Biochemist: A tyrosine, with an arginine beside it and another a helical turn away, marks this site on a bacterial MerR family transcriptional regulator.

The target sequence is: MKIGELASKCELAPSAIRYYESRGLLKSVTRKSNGYRIYTEDAVILLKVIVNAKQAGFSLDEIKQILPADASNWEHDKLVKVINVKIKDIENLQAQLRKNKSKLKEVLRAIESKPSDMACKDNAKKVLGKI

The starting minibinder is: SPELEQALKENAQLKKNAEDTAMDLIDDVVMAEALQGVEEEKEANGGEDDDEAEQEIYKKADKMQKKAKKKAKKTIDKIYGKRAKDIVAAFNAQ

Modelled complex:
């Protein structure tokens, strides 16, 4: 199919498809002697995977490592393993962000409960000691 | 000690997450700038695409993203390397 049909099927601008191709994430099957790029139905699947992986927080370098540019040599076990590693990395970050949120809430509570006769410097020492 | 090992492991996890976030953001920013440049070139060319100008924009974008990712990695290595040293120093001061 031509790039216009591919763009419509993937809900992407043609320039976005050309950008992914320039990054080595996608290859056209051939250029006809008239200069048109031709893509297979495998390109639709590959572009949807690229878009979904980007939305899930994968970098283009990570995607390039796990996906063949022609979509003919997909390694199911490698893809599953990489997705699981990314999920675990996200879970670890969530846990750290929860800890950071809890510490900030505790700092705010100490600031809001500062005795009116305590110097700001002394209250800061008290608050930092809780962290 | 188990406490020191756990603290260093958590520092390494934070470093990994910072790298992943930076690489993803750099991809998005560089792509957005490249596609805007392609649209601007098309407008300057009377609404017609210019394949050579577009490929030059993509080549520049590839160079920029590689440079930005290398700099981000170097900065992250410095930050989390210092954090690791501070963690060890705090443990040894106990």

How do they meet?

Structural biologist: Every structure and binding effect we discuss is computed, with nothing measured. That tyrosine is the target's Y19, flanked by R18 and R23, and both binder helices touch it. The binder's first helix also runs past target K54 and L60 toward L93 and K99.

Biochemist: What does N17T, in that first helix, do?

Structural biologist: It scores about level with the start, which we keep. Threonine rests against target L93 just as asparagine does, so the amide seems dispensable.

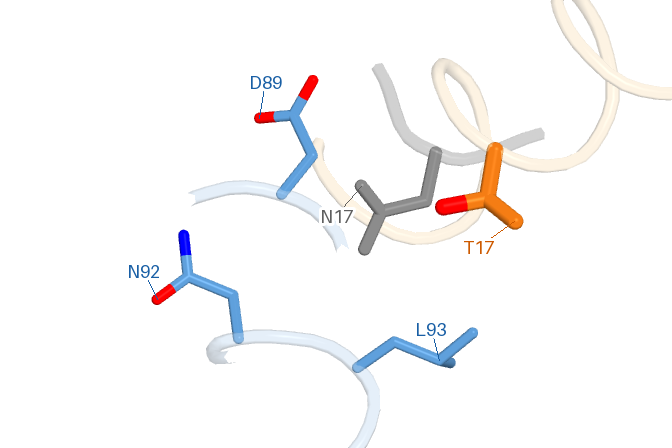
Binder mutation N17T, with the old side chain gray, the new one orange, and target D89, N92 and L93 blue. These views use one predicted model apiece and draw its polar contacts as dashes; only those that persist from model to model count as bonds in the text.

Biochemist: And M31W, farther along the helix?

Structural biologist: It is predicted to weaken binding. Methionine nestles against target A16, Y19 and Y20, whereas the tryptophan variant cannot be placed reliably. A rigid double ring may not fit where a flexible chain does.

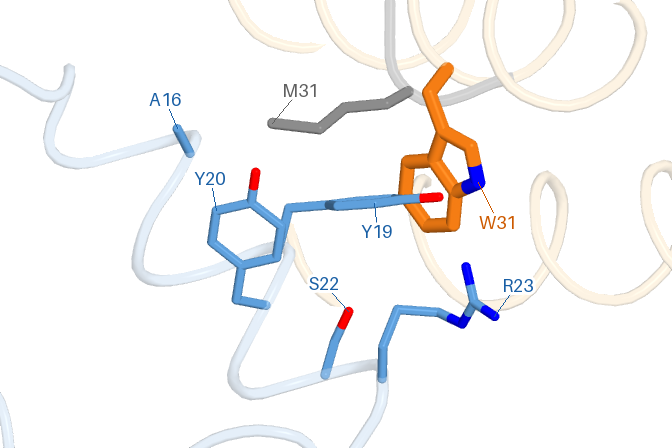
M31W beside target A16, Y19 and Y20.

Biochemist: How about L35D, a turn later?

Structural biologist: That variant is a poorer predicted binder. Leucine covers target S15 and A16. Aspartate's position is uncertain, but it probably sacrifices nonpolar contact and brings a charge that neither residue can balance.

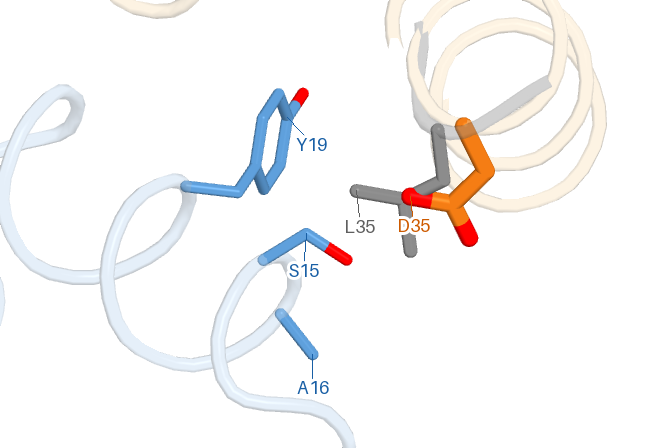
L35D near target S15, A16 and Y19.

Biochemist: Back at binder position 17, what about N17E?

Structural biologist: It scores below the start. Asparagine touches target L93, and there is no dependable model for glutamate. Since neutral threonine is tolerated, I suspect the charge, perhaps repelled by nearby target D89.

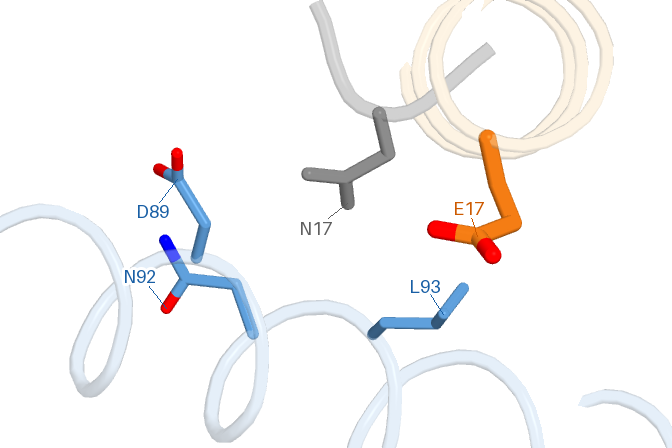
N17E with target D89, N92 and L93.

Biochemist: What happens with M31E?

Structural biologist: This variant is expected to be a weaker binder, so the start remains the best design so far. Its geometry is unresolved, but methionine's partners, target A16, Y19 and Y20, offer a largely nonpolar surface that would poorly repay stripping water from a carboxylate.

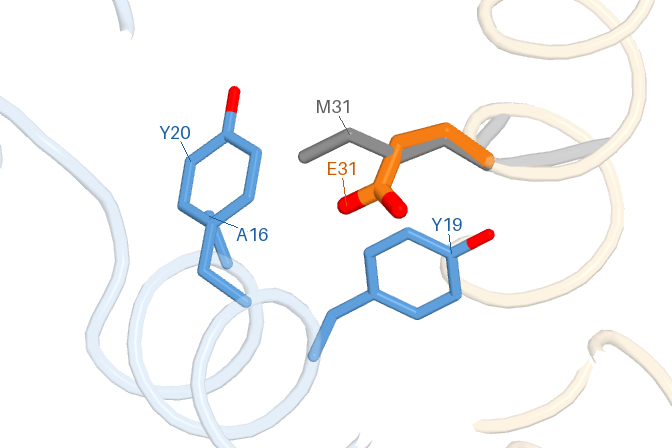
M31E alongside target A16, Y19 and Y20.

Biochemist: In the binder's second helix, how does Y58F fare?

Structural biologist: It is predicted to bind far more tightly and becomes the best design so far. Phenylalanine keeps the ring against target R18, Y19 and S22, while giving up tyrosine's hydrogen bond to the backbone of target S15. Elsewhere, binder D27 gains contact with target S59, and binder D49 forms a salt bridge with target R18. Perhaps the hydroxyl costs more to bury than its bond returns, or its removal lets the ring settle better.

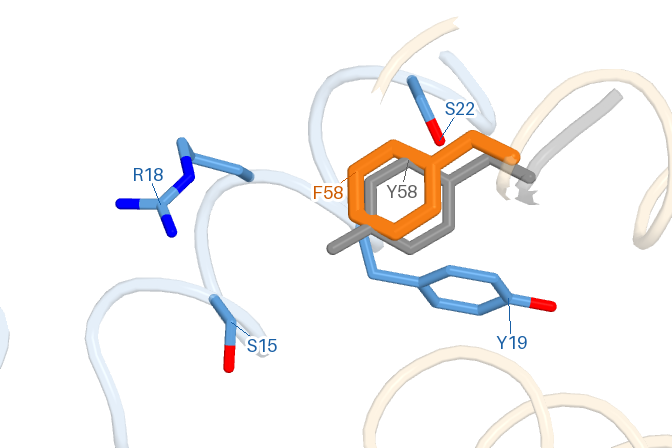
Y58F among target S15, R18, Y19 and S22.

Biochemist: With Y58F in place, what does Q65D do in the same helix?

Structural biologist: It is predicted to strengthen binding, and it is carried forward too. Glutamine simply lies against target R23, while aspartate makes a salt bridge with it. Pairing the arginine with an opposite charge is the likely benefit.

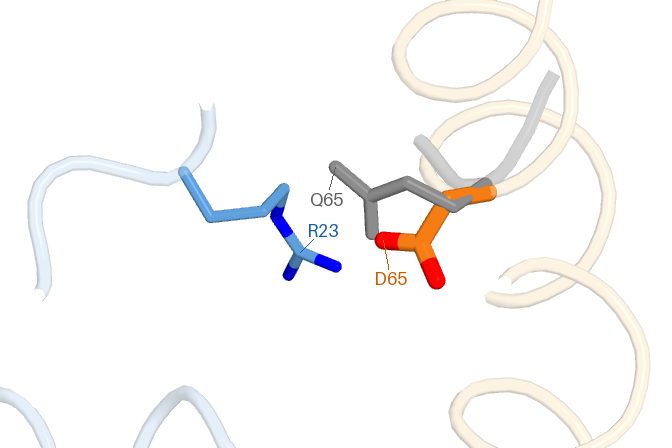
Q65D and target R23.

Biochemist: Suppose we combine D49K, in the binder's loop, with K69T in the second helix?

Structural biologist: The pair scores far below the best design so far. Beforehand, binder D49 forms a salt bridge with target R18, and binder K69 with target D61, although K69 also sits near the positive target R23. The new arrangement is uncertain. Losing those bridges and bringing lysine toward R18 could each hurt, and I cannot separate the mutations' effects.

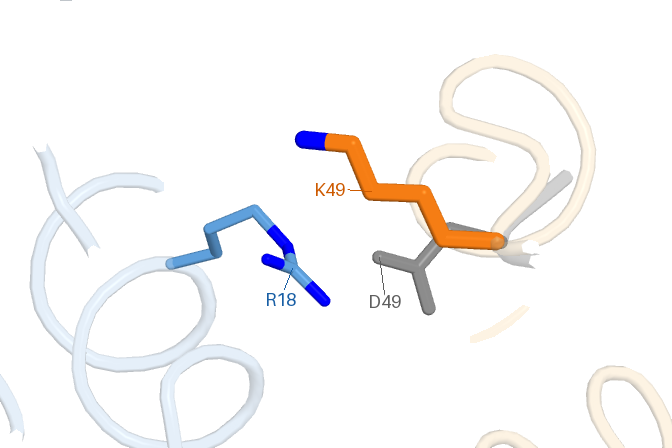
D49K with target R18.

Biochemist: What about Q13E, early in the first helix?

Structural biologist: Predicted binding is essentially unchanged, so glutamine stays. Either side chain leans on target N92, a neutral partner that appears indifferent to the added charge.

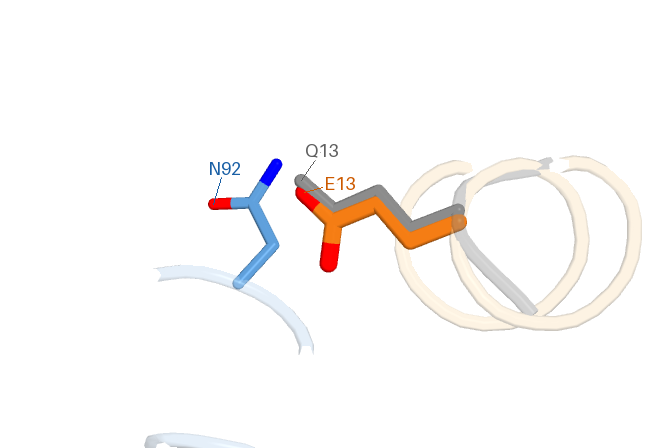
Q13E next to target N92.

Biochemist: And L14Q, next door?

Structural biologist: It scores about the same and is not kept. Leucine touches target Q96, and glutamine preserves that contact while adding a hydrogen bond. The bond may merely replace ones that both amides would make with water.

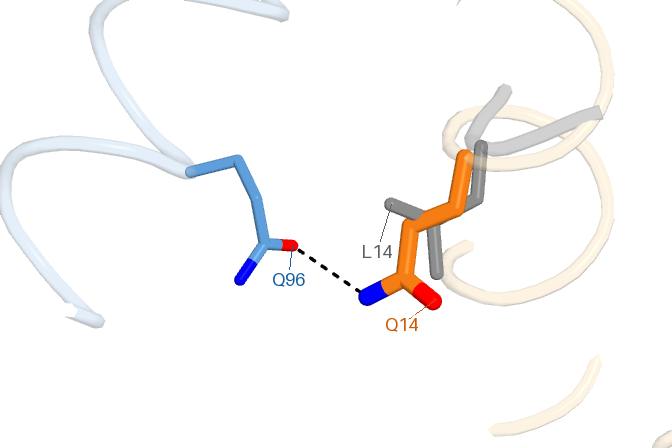
L14Q beside target Q96.

Biochemist: What does D27L do in the middle of the interface?

Structural biologist: It is predicted to weaken binding greatly. Aspartate forms a salt bridge with target K54 and lies against target L60, hydrogen bonding to its backbone. No trustworthy placement emerges for leucine, but its side chain can make neither polar interaction and might leave that backbone without a partner.

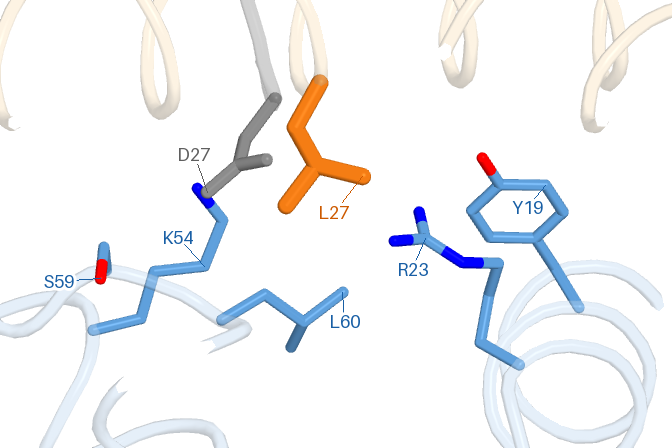
D27L near target K54, S59 and L60.

Biochemist: Returning to binder position 58, how does F58L compare?

Structural biologist: It is a much poorer predicted binder. Phenylalanine spreads across target R18, Y19 and S22, and where leucine would sit is unclear. Being hydrophobic is apparently insufficient here, and the ring's reach and flat face probably matter.

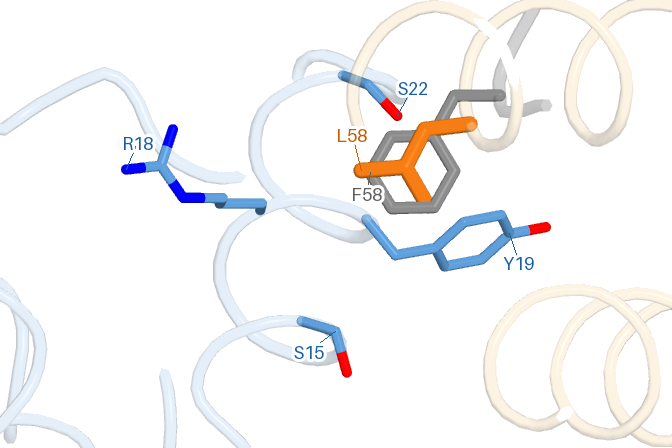
F58L with target S15, R18, Y19 and S22.

Biochemist: What about L35Y together with F58W?

Structural biologist: That variant is predicted to bind far more weakly. Binder L35 normally meets target S15 and A16, while binder F58 meets target R18, Y19 and S22. Enlarging both may crowd this short stretch, though the modelled complex is unreliable and either mutation could be responsible.

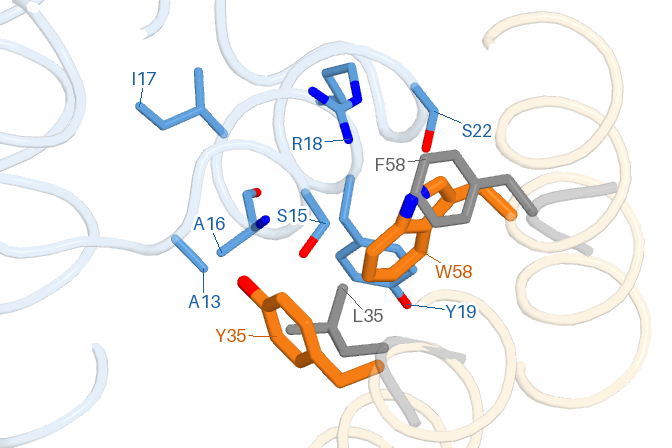
L35Y and F58W around target S15, A16, R18, Y19 and S22.

Biochemist: And D24E, in the first helix?

Structural biologist: It makes little predicted difference and is set aside. Aspartate's salt bridge to target K54 gives way to glutamate's contact with target G57. Binder D27 also loses its bridge to K54, and binder L14 its contact with target Q96, which suggests those interactions are not essential.

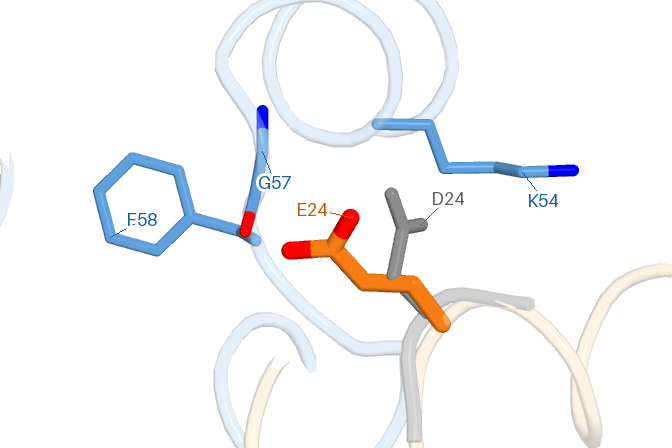
D24E near target K54, G57 and F58.

Biochemist: How does M31W behave now that Y58F and Q65D are present?

Structural biologist: It scores far below the best design so far. Methionine still fits against target A16, Y19 and Y20, and tryptophan again has no convincing placement. The changes in the second helix do not seem to make room for it.

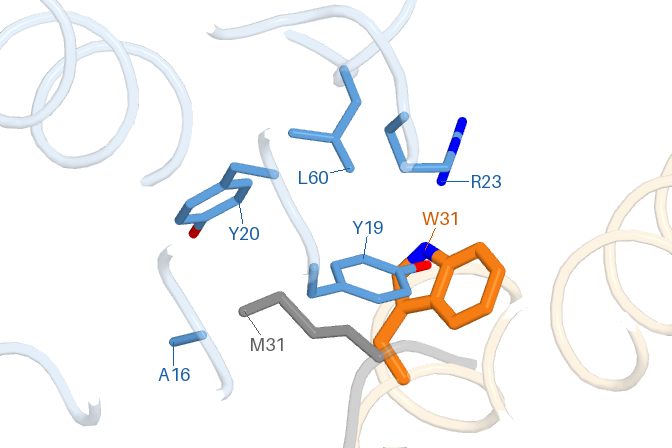
M31W among target A16, Y19, Y20, R23 and L60.

Biochemist: What comes of pairing N17F with D24V?

Structural biologist: The variant is expected to be a stronger binder and becomes the best design so far. Phenylalanine takes over asparagine's contact with target L93, while valine trades the salt bridge with target K54 for contact with target S59. Binder E10 now touches target Q96 and makes a backbone hydrogen bond with it, binder Q13 also hydrogen bonds to Q96, and binder D27 loses its bridge to K54. Better nonpolar packing is plausible, but neither mutation can be credited alone.

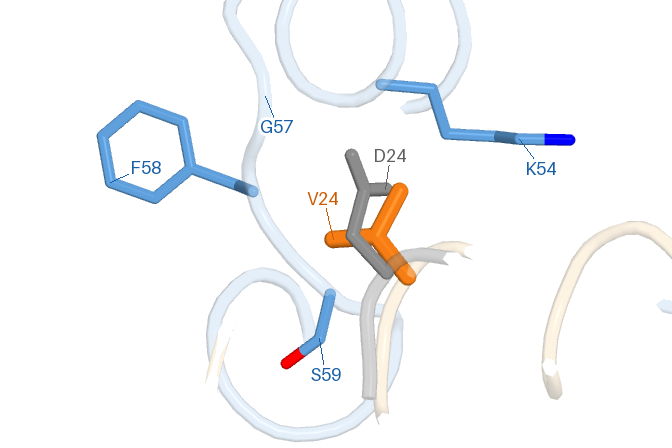
D24V beside target K54, G57, F58 and S59.

Biochemist: On that background, what about D49E in the loop with D62E in the second helix?

Structural biologist: Predicted binding holds about steady, and neither is kept. Binder D49 and D62 only graze target R18 and R23, respectively. The longer E49 forms a salt bridge with R18, and binder E62 rests against R23. The cost of ordering flexible side chains may cancel the gain.

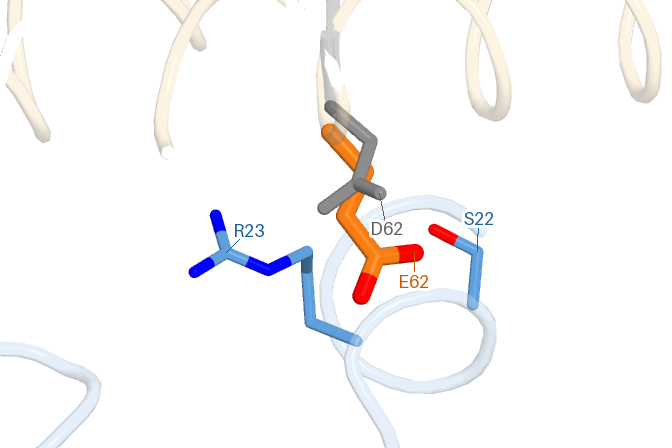
D62E with target S22 and R23.

Biochemist: And V24L?

Structural biologist: It scores roughly even, so valine stays. Valine touches target S59, and leucine extends over G57 and F58 of the same target loop as well. The contacts do not explain why the wider coverage brings no gain.

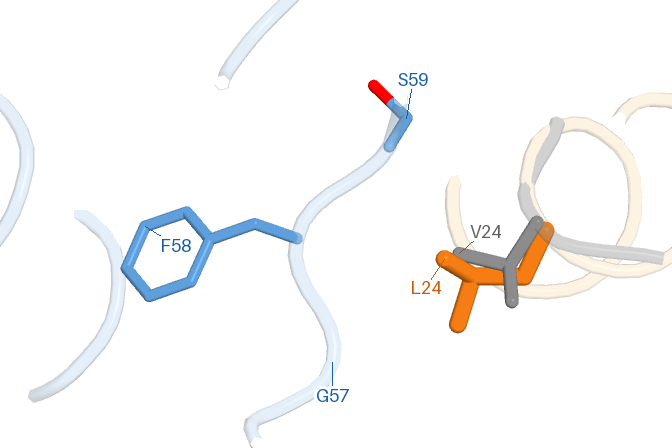
V24L alongside target G57, F58 and S59.

Biochemist: Which design is best overall?

Structural biologist: The one carrying N17F, D24V, Y58F and Q65D. It is predicted to bind far more tightly than the start, with a confidently modelled interface.

Its sequence is: SPELEQALKENAQLKKFAEDTAMVLIDDVVMAEALQGVEEEKEANGGEDDDEAEQEIFKKADKMDKKAKKKAKKTIDKIYGKRAKDIVAAFNAQ

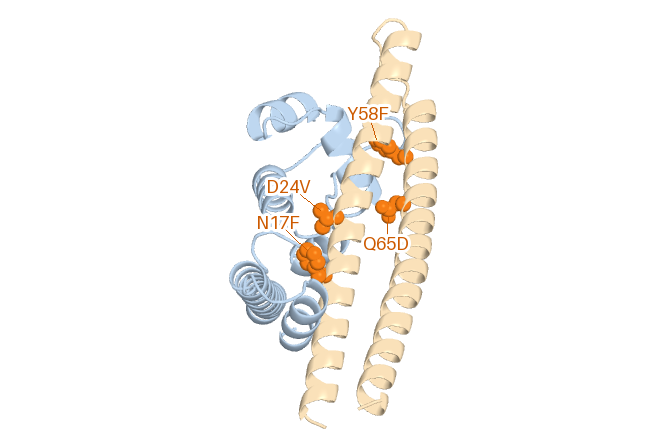
The whole final complex, with the target pale blue, the binder pale orange, and side chains that differ from the start as orange spheres.

Biochemist: So what does this target want from a binder?

Structural biologist: The predictions favor closely fitted nonpolar side chains around target Y19: phenylalanine at binder position 58, methionine at 31 and leucine at 35. Nearby, they favor aspartate at 65 for target R23 and aspartate at 27, probably for the backbone of target L60, since its bridge to K54 is absent from the best design. Binder F17 and V24 help as a pair, facing target L93 and S59, while positions 13, 14 and 24 tolerate some variation.

They argue against an acid at binder position 17, 31 or 35, tryptophan at 31, leucine at 27, and leucine or tyrosine at 58. They also disfavor enlarging 35 and 58 together, or giving up the complementary charges at 49 and 69 together.